Side-chain replacements in a nanobody against a PaaI family thioesterase

The target was a PaaI family thioesterase from Myxococcia, possibly one domain of a larger protein.

Target sequence: MSADESGPSRPPQRIWAEPAPGKLMGRGHNAGDLLEAYDWDVIERRDGLLRVGVHLPDALRNPKNELFGGFTPTYVDLVALHTYWAGREARPGHPWLATLNMRVDYYAPVRGPRFEIEGRVVNRRGAMTFIETLFFHPEGEALAYGYTTLREV

The binder was a 124-residue nanobody (VHH), numbered sequentially rather than by an antibody scheme.

Starting sequence: DVQLVESGGGLVHPGGSLRLSCAASGRTSDVVSIGWFRQAPGKDREFVAAIYWNGDFTYYADSVQGRFTISRDNDKNSVYLQMNSLKPEDTAVYYCAARVRPRSYRKGNVDFYWGRGTQVTVSS

The site lay across target strands bearing charged residues (R51, E116, E118, R120) and hydrophobic ones (I43, L134, F136, Y145), plus the loop from P138 to A142. All structures and outcomes here were computed, and real binding may differ. Each variant was made from, and compared with, the best design so far, called the template.

1. Computationally, the binder carrying Y105→W bound less well than the template. In CDR3, Y105 had hydrogen-bonded to target E118 and lain against R120, E132, T133, L134 and Y145. The variant could not be placed reliably, perhaps because tryptophan was too bulky for that space.

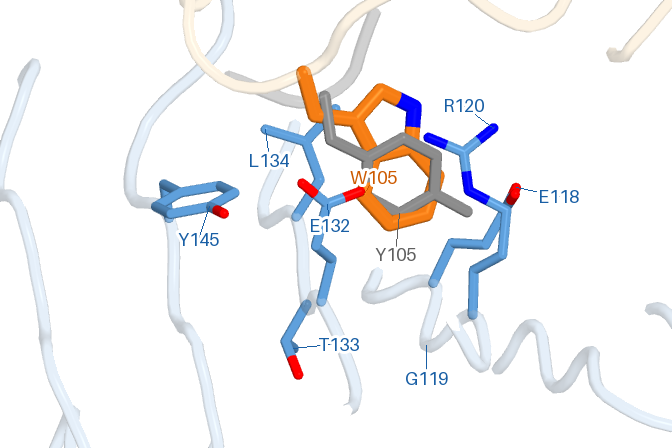
Y105→W near target E118, R120, L134 and Y145, with the old side chain gray, the new one orange and target residues blue. These views use one predicted model apiece and draw its polar contacts as dashes; the text goes by what most predictions agree on, which may be fewer bonds.

2. The Y105→F variant was predicted to bind less tightly than the template. Phenylalanine kept the ring but lacked the hydroxyl that bonded to target E118. That bond may have mattered in this template, though the variant's position was too uncertain to tell.

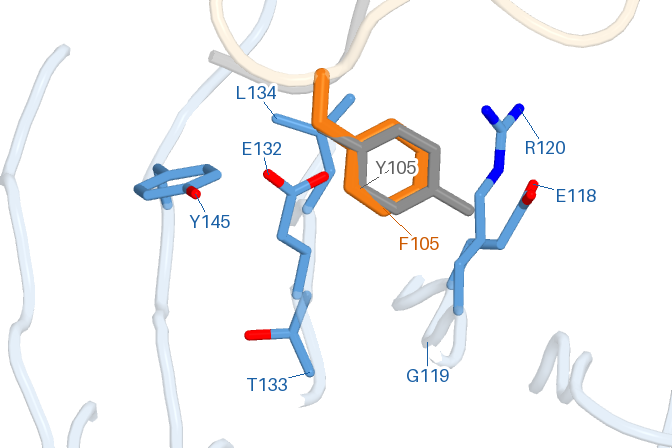
Y105→F with target E118, R120, L134 and Y145.

3. With G55→N, the modelled binder held the target more tightly. This CDR2 glycine had made no lasting contact, whereas asparagine hydrogen-bonded to the backbone of target I43. Its short amide probably suited an exposed strand edge. The variant became the template.

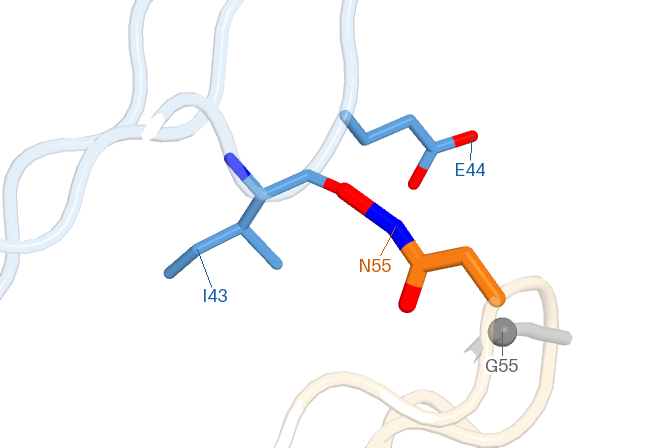
G55→N beside target I43 and E44, with the old binder laid onto the new pose.

4. Taken together, Y59→F/G108→I appeared to disfavor predicted binding strongly. Y59 in CDR2 had rested against target R114, while G108 in CDR3 had only grazed target Y107, L134 and A142. No dependable arrangement emerged, and the cost of removing a hydroxyl could not be separated from that of adding bulk at a glycine.

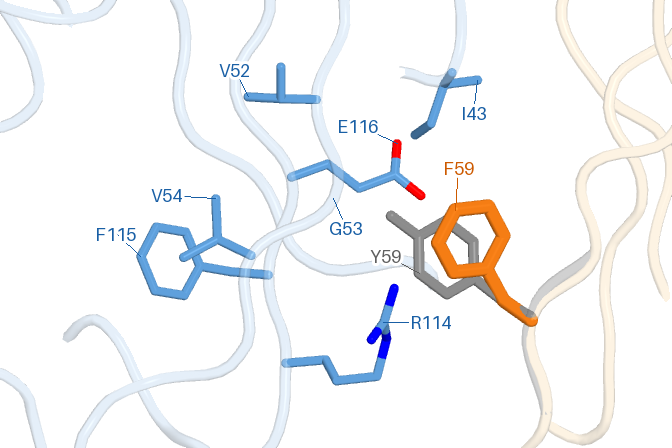
Y59→F near target I43, R114 and E116, with the variant laid onto the earlier design's pose.

5. The computed effect of R101→Q/V110→I, judged against the template, was an improvement. R101 had formed salt bridges in the starting design but had no stable partner in this template. Neutral glutamine hydrogen-bonded to target R51, which an arginine would tend to repel. The larger I110 kept its contact with target G140 and exchanged A142 for hydrophobic F136. Either CDR3 replacement could have helped, and both were carried forward.

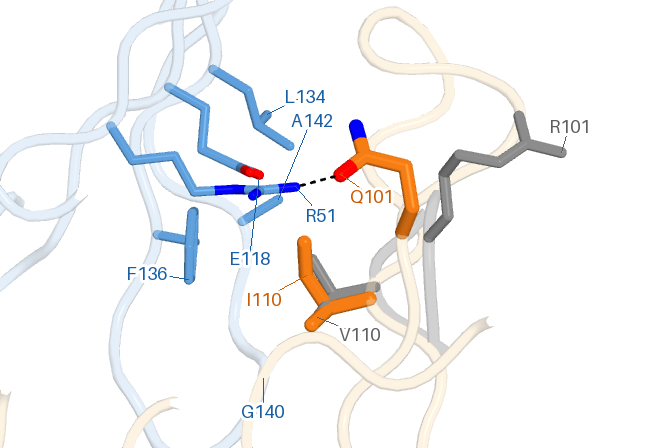
R101→Q/V110→I with target R51, E118, L134, F136, G140 and A142.

6. In the calculations, the binder carrying R103→K bound comparably to the template. Both positive side chains merely brushed target R120, so this CDR3 position seemed to contribute little. The template was unchanged.

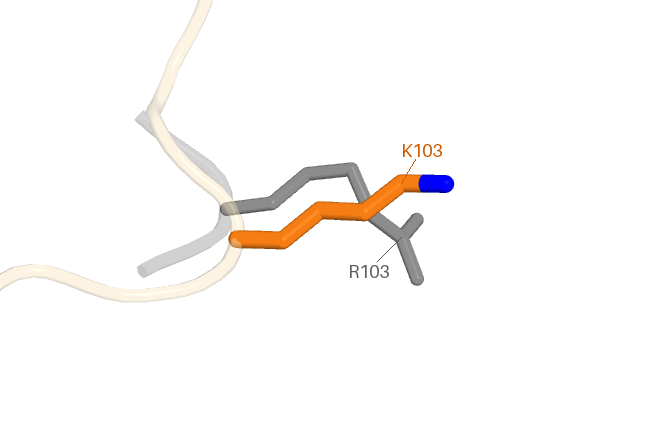
R103→K, with no target residue close enough to be drawn.

7. The G108→F variant was expected to bind less tightly than the template. Where glycine had made only glancing contact, phenylalanine lay against target Y107. Backbone hydrogen bonds formed from binder F108 to target A142 and from binder I110 to target G140, but binder R106 lost its backbone bond to target Y107. The contacts alone did not explain the decline, though they showed that more of them need not help.

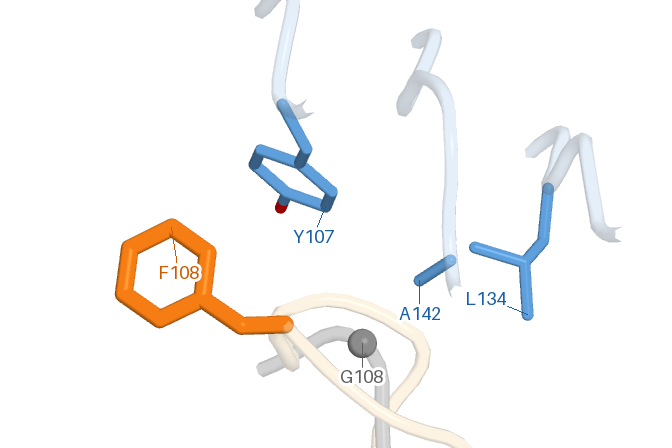
G108→F with target Y107, L134 and A142.

8. With F57→Y/G108→R, predicted binding stayed about level with the template. In CDR2, Y57 kept the ring's packing on target D41 and I43 and added hydrogen bonds to D41 and R114. R108 lay against target Y107, with the same backbone bonds gained and lost as with F108. A benefit at 57 might have offset a cost at 108, but neither replacement was tried alone, and neither was kept.

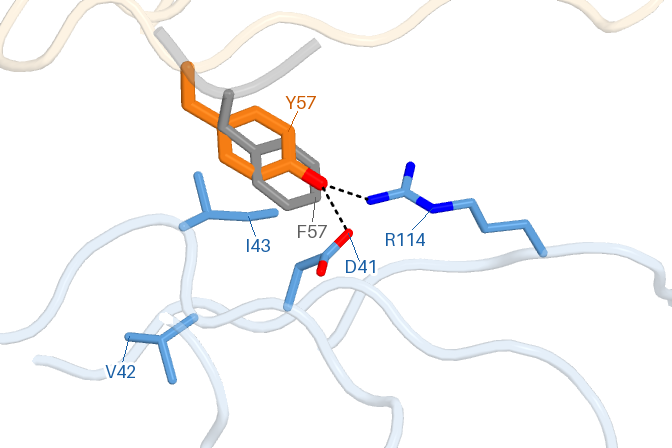
F57→Y with target D41, V42, I43 and R114.

9. As a pair, S104→N/Y105→N appeared to weaken modelled binding greatly. N104 lost serine's faint contact with target R120, and N105 only skimmed the surface that tyrosine had covered. A new salt bridge from binder R106 to target E132 did not compensate. Loss of the ring was the likelier cause, although the pairing left this unproven.

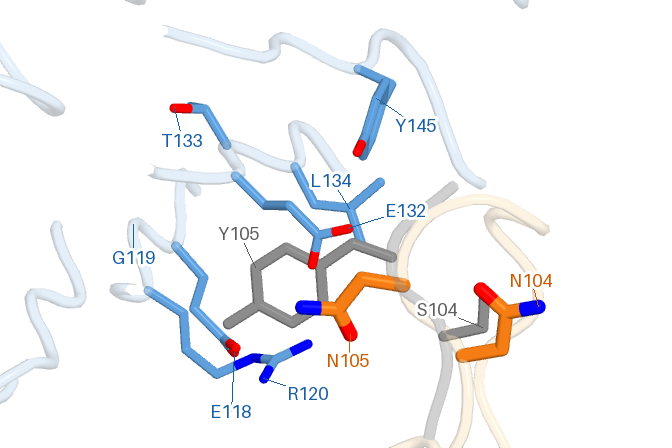
S104→N/Y105→N with target E118, R120, E132, L134 and Y145.

10. The effect of Y52→E on predicted binding was a large reduction. This CDR2 tyrosine had packed against target I43 and R51 and hydrogen-bonded to E116. Glutamate still touched I43 and formed a salt bridge with R51, but lost the E116 bond and sat near the like charge of target E44. Binder R99 also lost a salt bridge to target E118, and binder Q101 its bond to R51. A neutral hydrogen-bond donor apparently suited this partly acidic patch better.

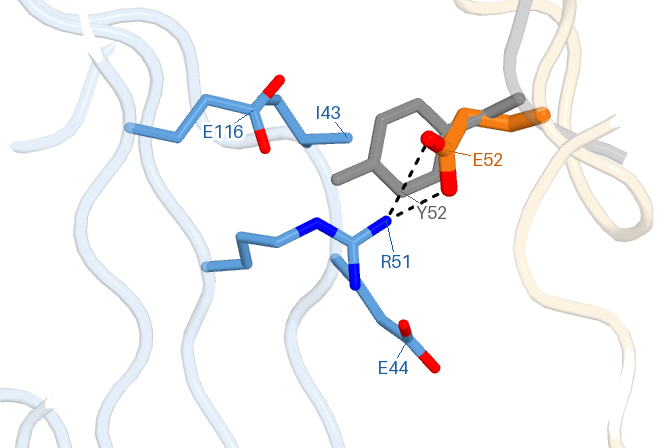
Y52→E with target I43, E44, R51 and E116.

11. Computationally, the binder carrying Y105→I bound far less well than the template and could not be positioned with confidence. Isoleucine was hydrophobic, but its short, branched shape probably could not cover the surface from target E118 to Y145 as a flat ring had.

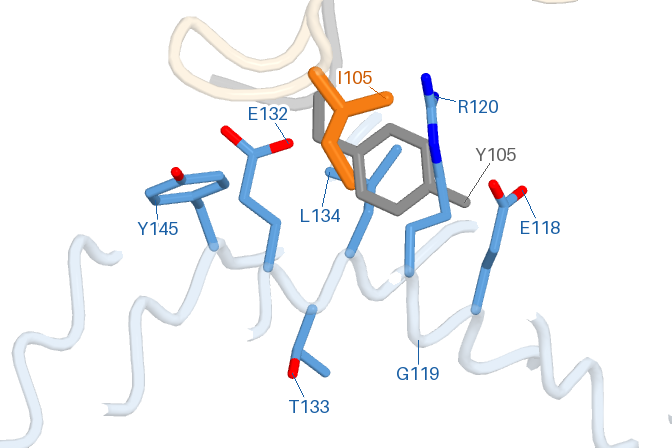
Y105→I with target E118, R120, L134 and Y145.

12. The Y105→K variant was predicted to bind much less tightly than the template. Lysine might in principle have paired with target E118 or E132, but no reliable complex emerged. A flexible, charged chain seemed a poor substitute for the ring, particularly beside target R120.

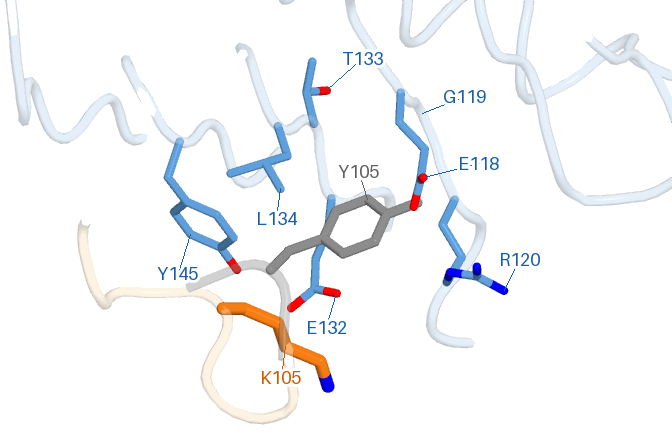
Y105→K with target E118, R120, E132 and Y145.

13. With P102→I, the binder was modelled as binding more tightly. This CDR3 proline had been in only marginal contact with target E118, R120 and L134. Isoleucine settled against target L134 and F136, and its backbone hydrogen-bonded to R120. Hydrophobic packing and a less constrained backbone could both have helped.  Elsewhere, binder F37 reached target P138, binder F47 gained a backbone bond to E139, and binder I110 reached A142. Binder Y59 left target P138, and the bond from binder Q101 to R51 disappeared. This variant became the template.

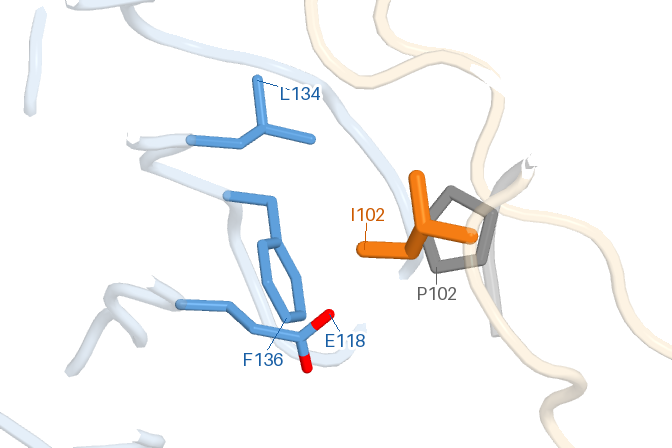
P102→I with target E118, L134 and F136.

14. Taken on its own, S104→E appeared neutral for computed binding. Serine had scarcely reached target R120, and glutamate formed no lasting contact despite its complementary charge. Binder Y59 regained target P138, while binder F47 lost its bond to E139. The replacement was not kept.

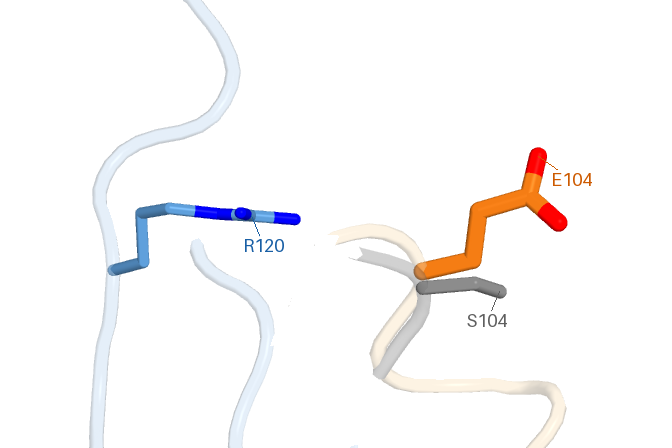
S104→E near target R120.

15. The predicted effect of Y105→V/R106→P was a large reduction in binding. Valine touched target Y107 and Y145 but gave up the rest of tyrosine's footprint, including the E118 hydrogen bond. P106 met target L134, losing arginine's packing on Y145 and backbone bond to Y107. Binder I102 and F47 also lost their backbone bonds to the target, despite some new contacts elsewhere. The result fitted a need for the ring at 105, but proline may have shared the blame.

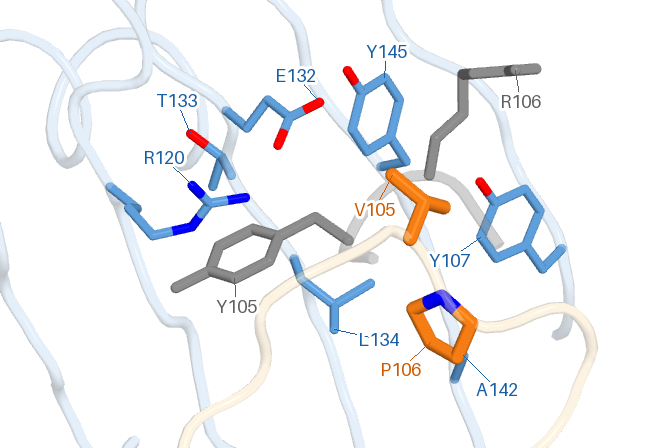
Y105→V/R106→P with target Y107, R120, E132, L134 and Y145.

16. In the model, the binder carrying Y105→F bound comparably to the current template, which was retained. Phenylalanine lost the hydrogen bond to target E118 but preserved nearly all the packing, and binder Y59 regained target P138. The same replacement had been unfavorable in variant 2, so the intervening changes may have made the hydroxyl dispensable.

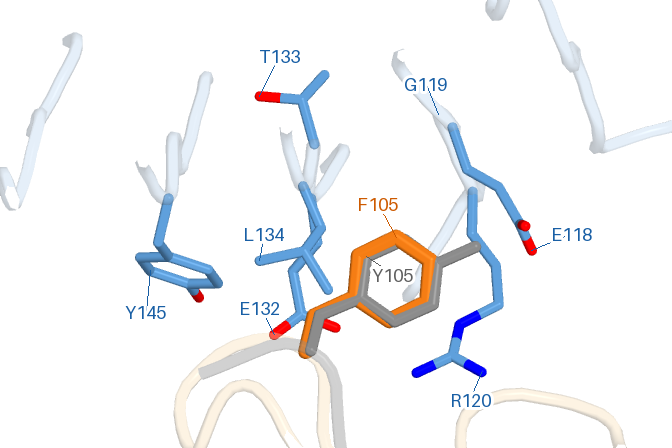
Y105→F with target E118, R120, E132, L134 and Y145.

17. The I102→L variant was expected to bind less tightly than the template. Leucine kept the backbone bond to target R120 but lost the packing on L134 and F136. Binder I110 also lost target L134 and A142, and binder F47 its bond to E139. Since the two side chains are isomers, isoleucine's branch close to the backbone probably made the difference.

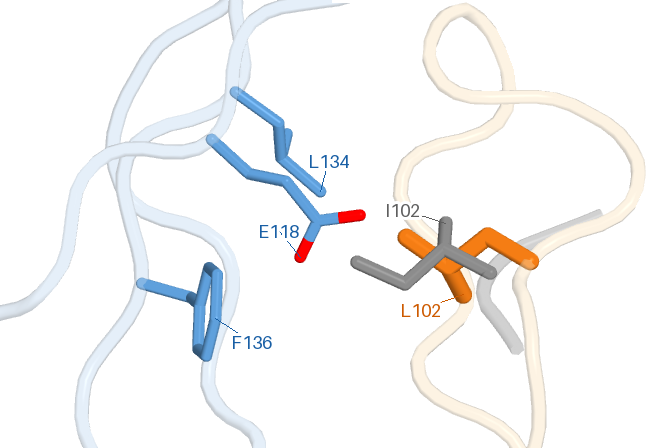
I102→L with target E118, L134 and F136.

The best design overall was variant 13, carrying G55→N/R101→Q/P102→I/V110→I. It was predicted to bind far better than the starting nanobody, with a confidently modelled interface.

Final sequence: DVQLVESGGGLVHPGGSLRLSCAASGRTSDVVSIGWFRQAPGKDREFVAAIYWNNDFTYYADSVQGRFTISRDNDKNSVYLQMNSLKPEDTAVYYCAARVQIRSYRKGNIDFYWGRGTQVTVSS

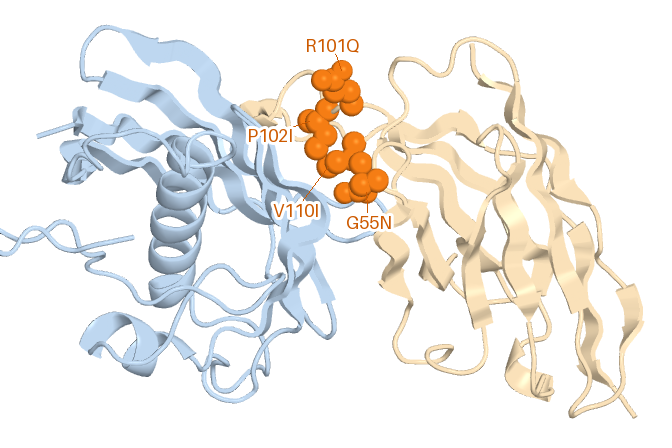
The final complex, with the target pale blue, the binder pale orange and the side chains that differ from the start as orange spheres.

For this target, the predictions favored a six-membered aromatic ring at binder position 105, lying across target E118, R120, L134 and Y145. Tyrosine was the safest choice, and phenylalanine matched it only in the later template. They favored isoleucine at 102 against target L134 and F136, a patch shared by I110, although I110 and Q101 were supported only as a pair. In CDR2 they favored neutral hydrogen-bonding side chains: Y52 toward target E116 and N55 toward the I43 backbone. Binder F37, F47 and F112 covered the target loop around E139, but were never varied.

The replacements tried at binder 103 and 104 made little difference. The predictions argued against tryptophan, lysine or aliphatic side chains at 105, glutamate at 52 and leucine at 102, and no variant that enlarged G108 improved on its template.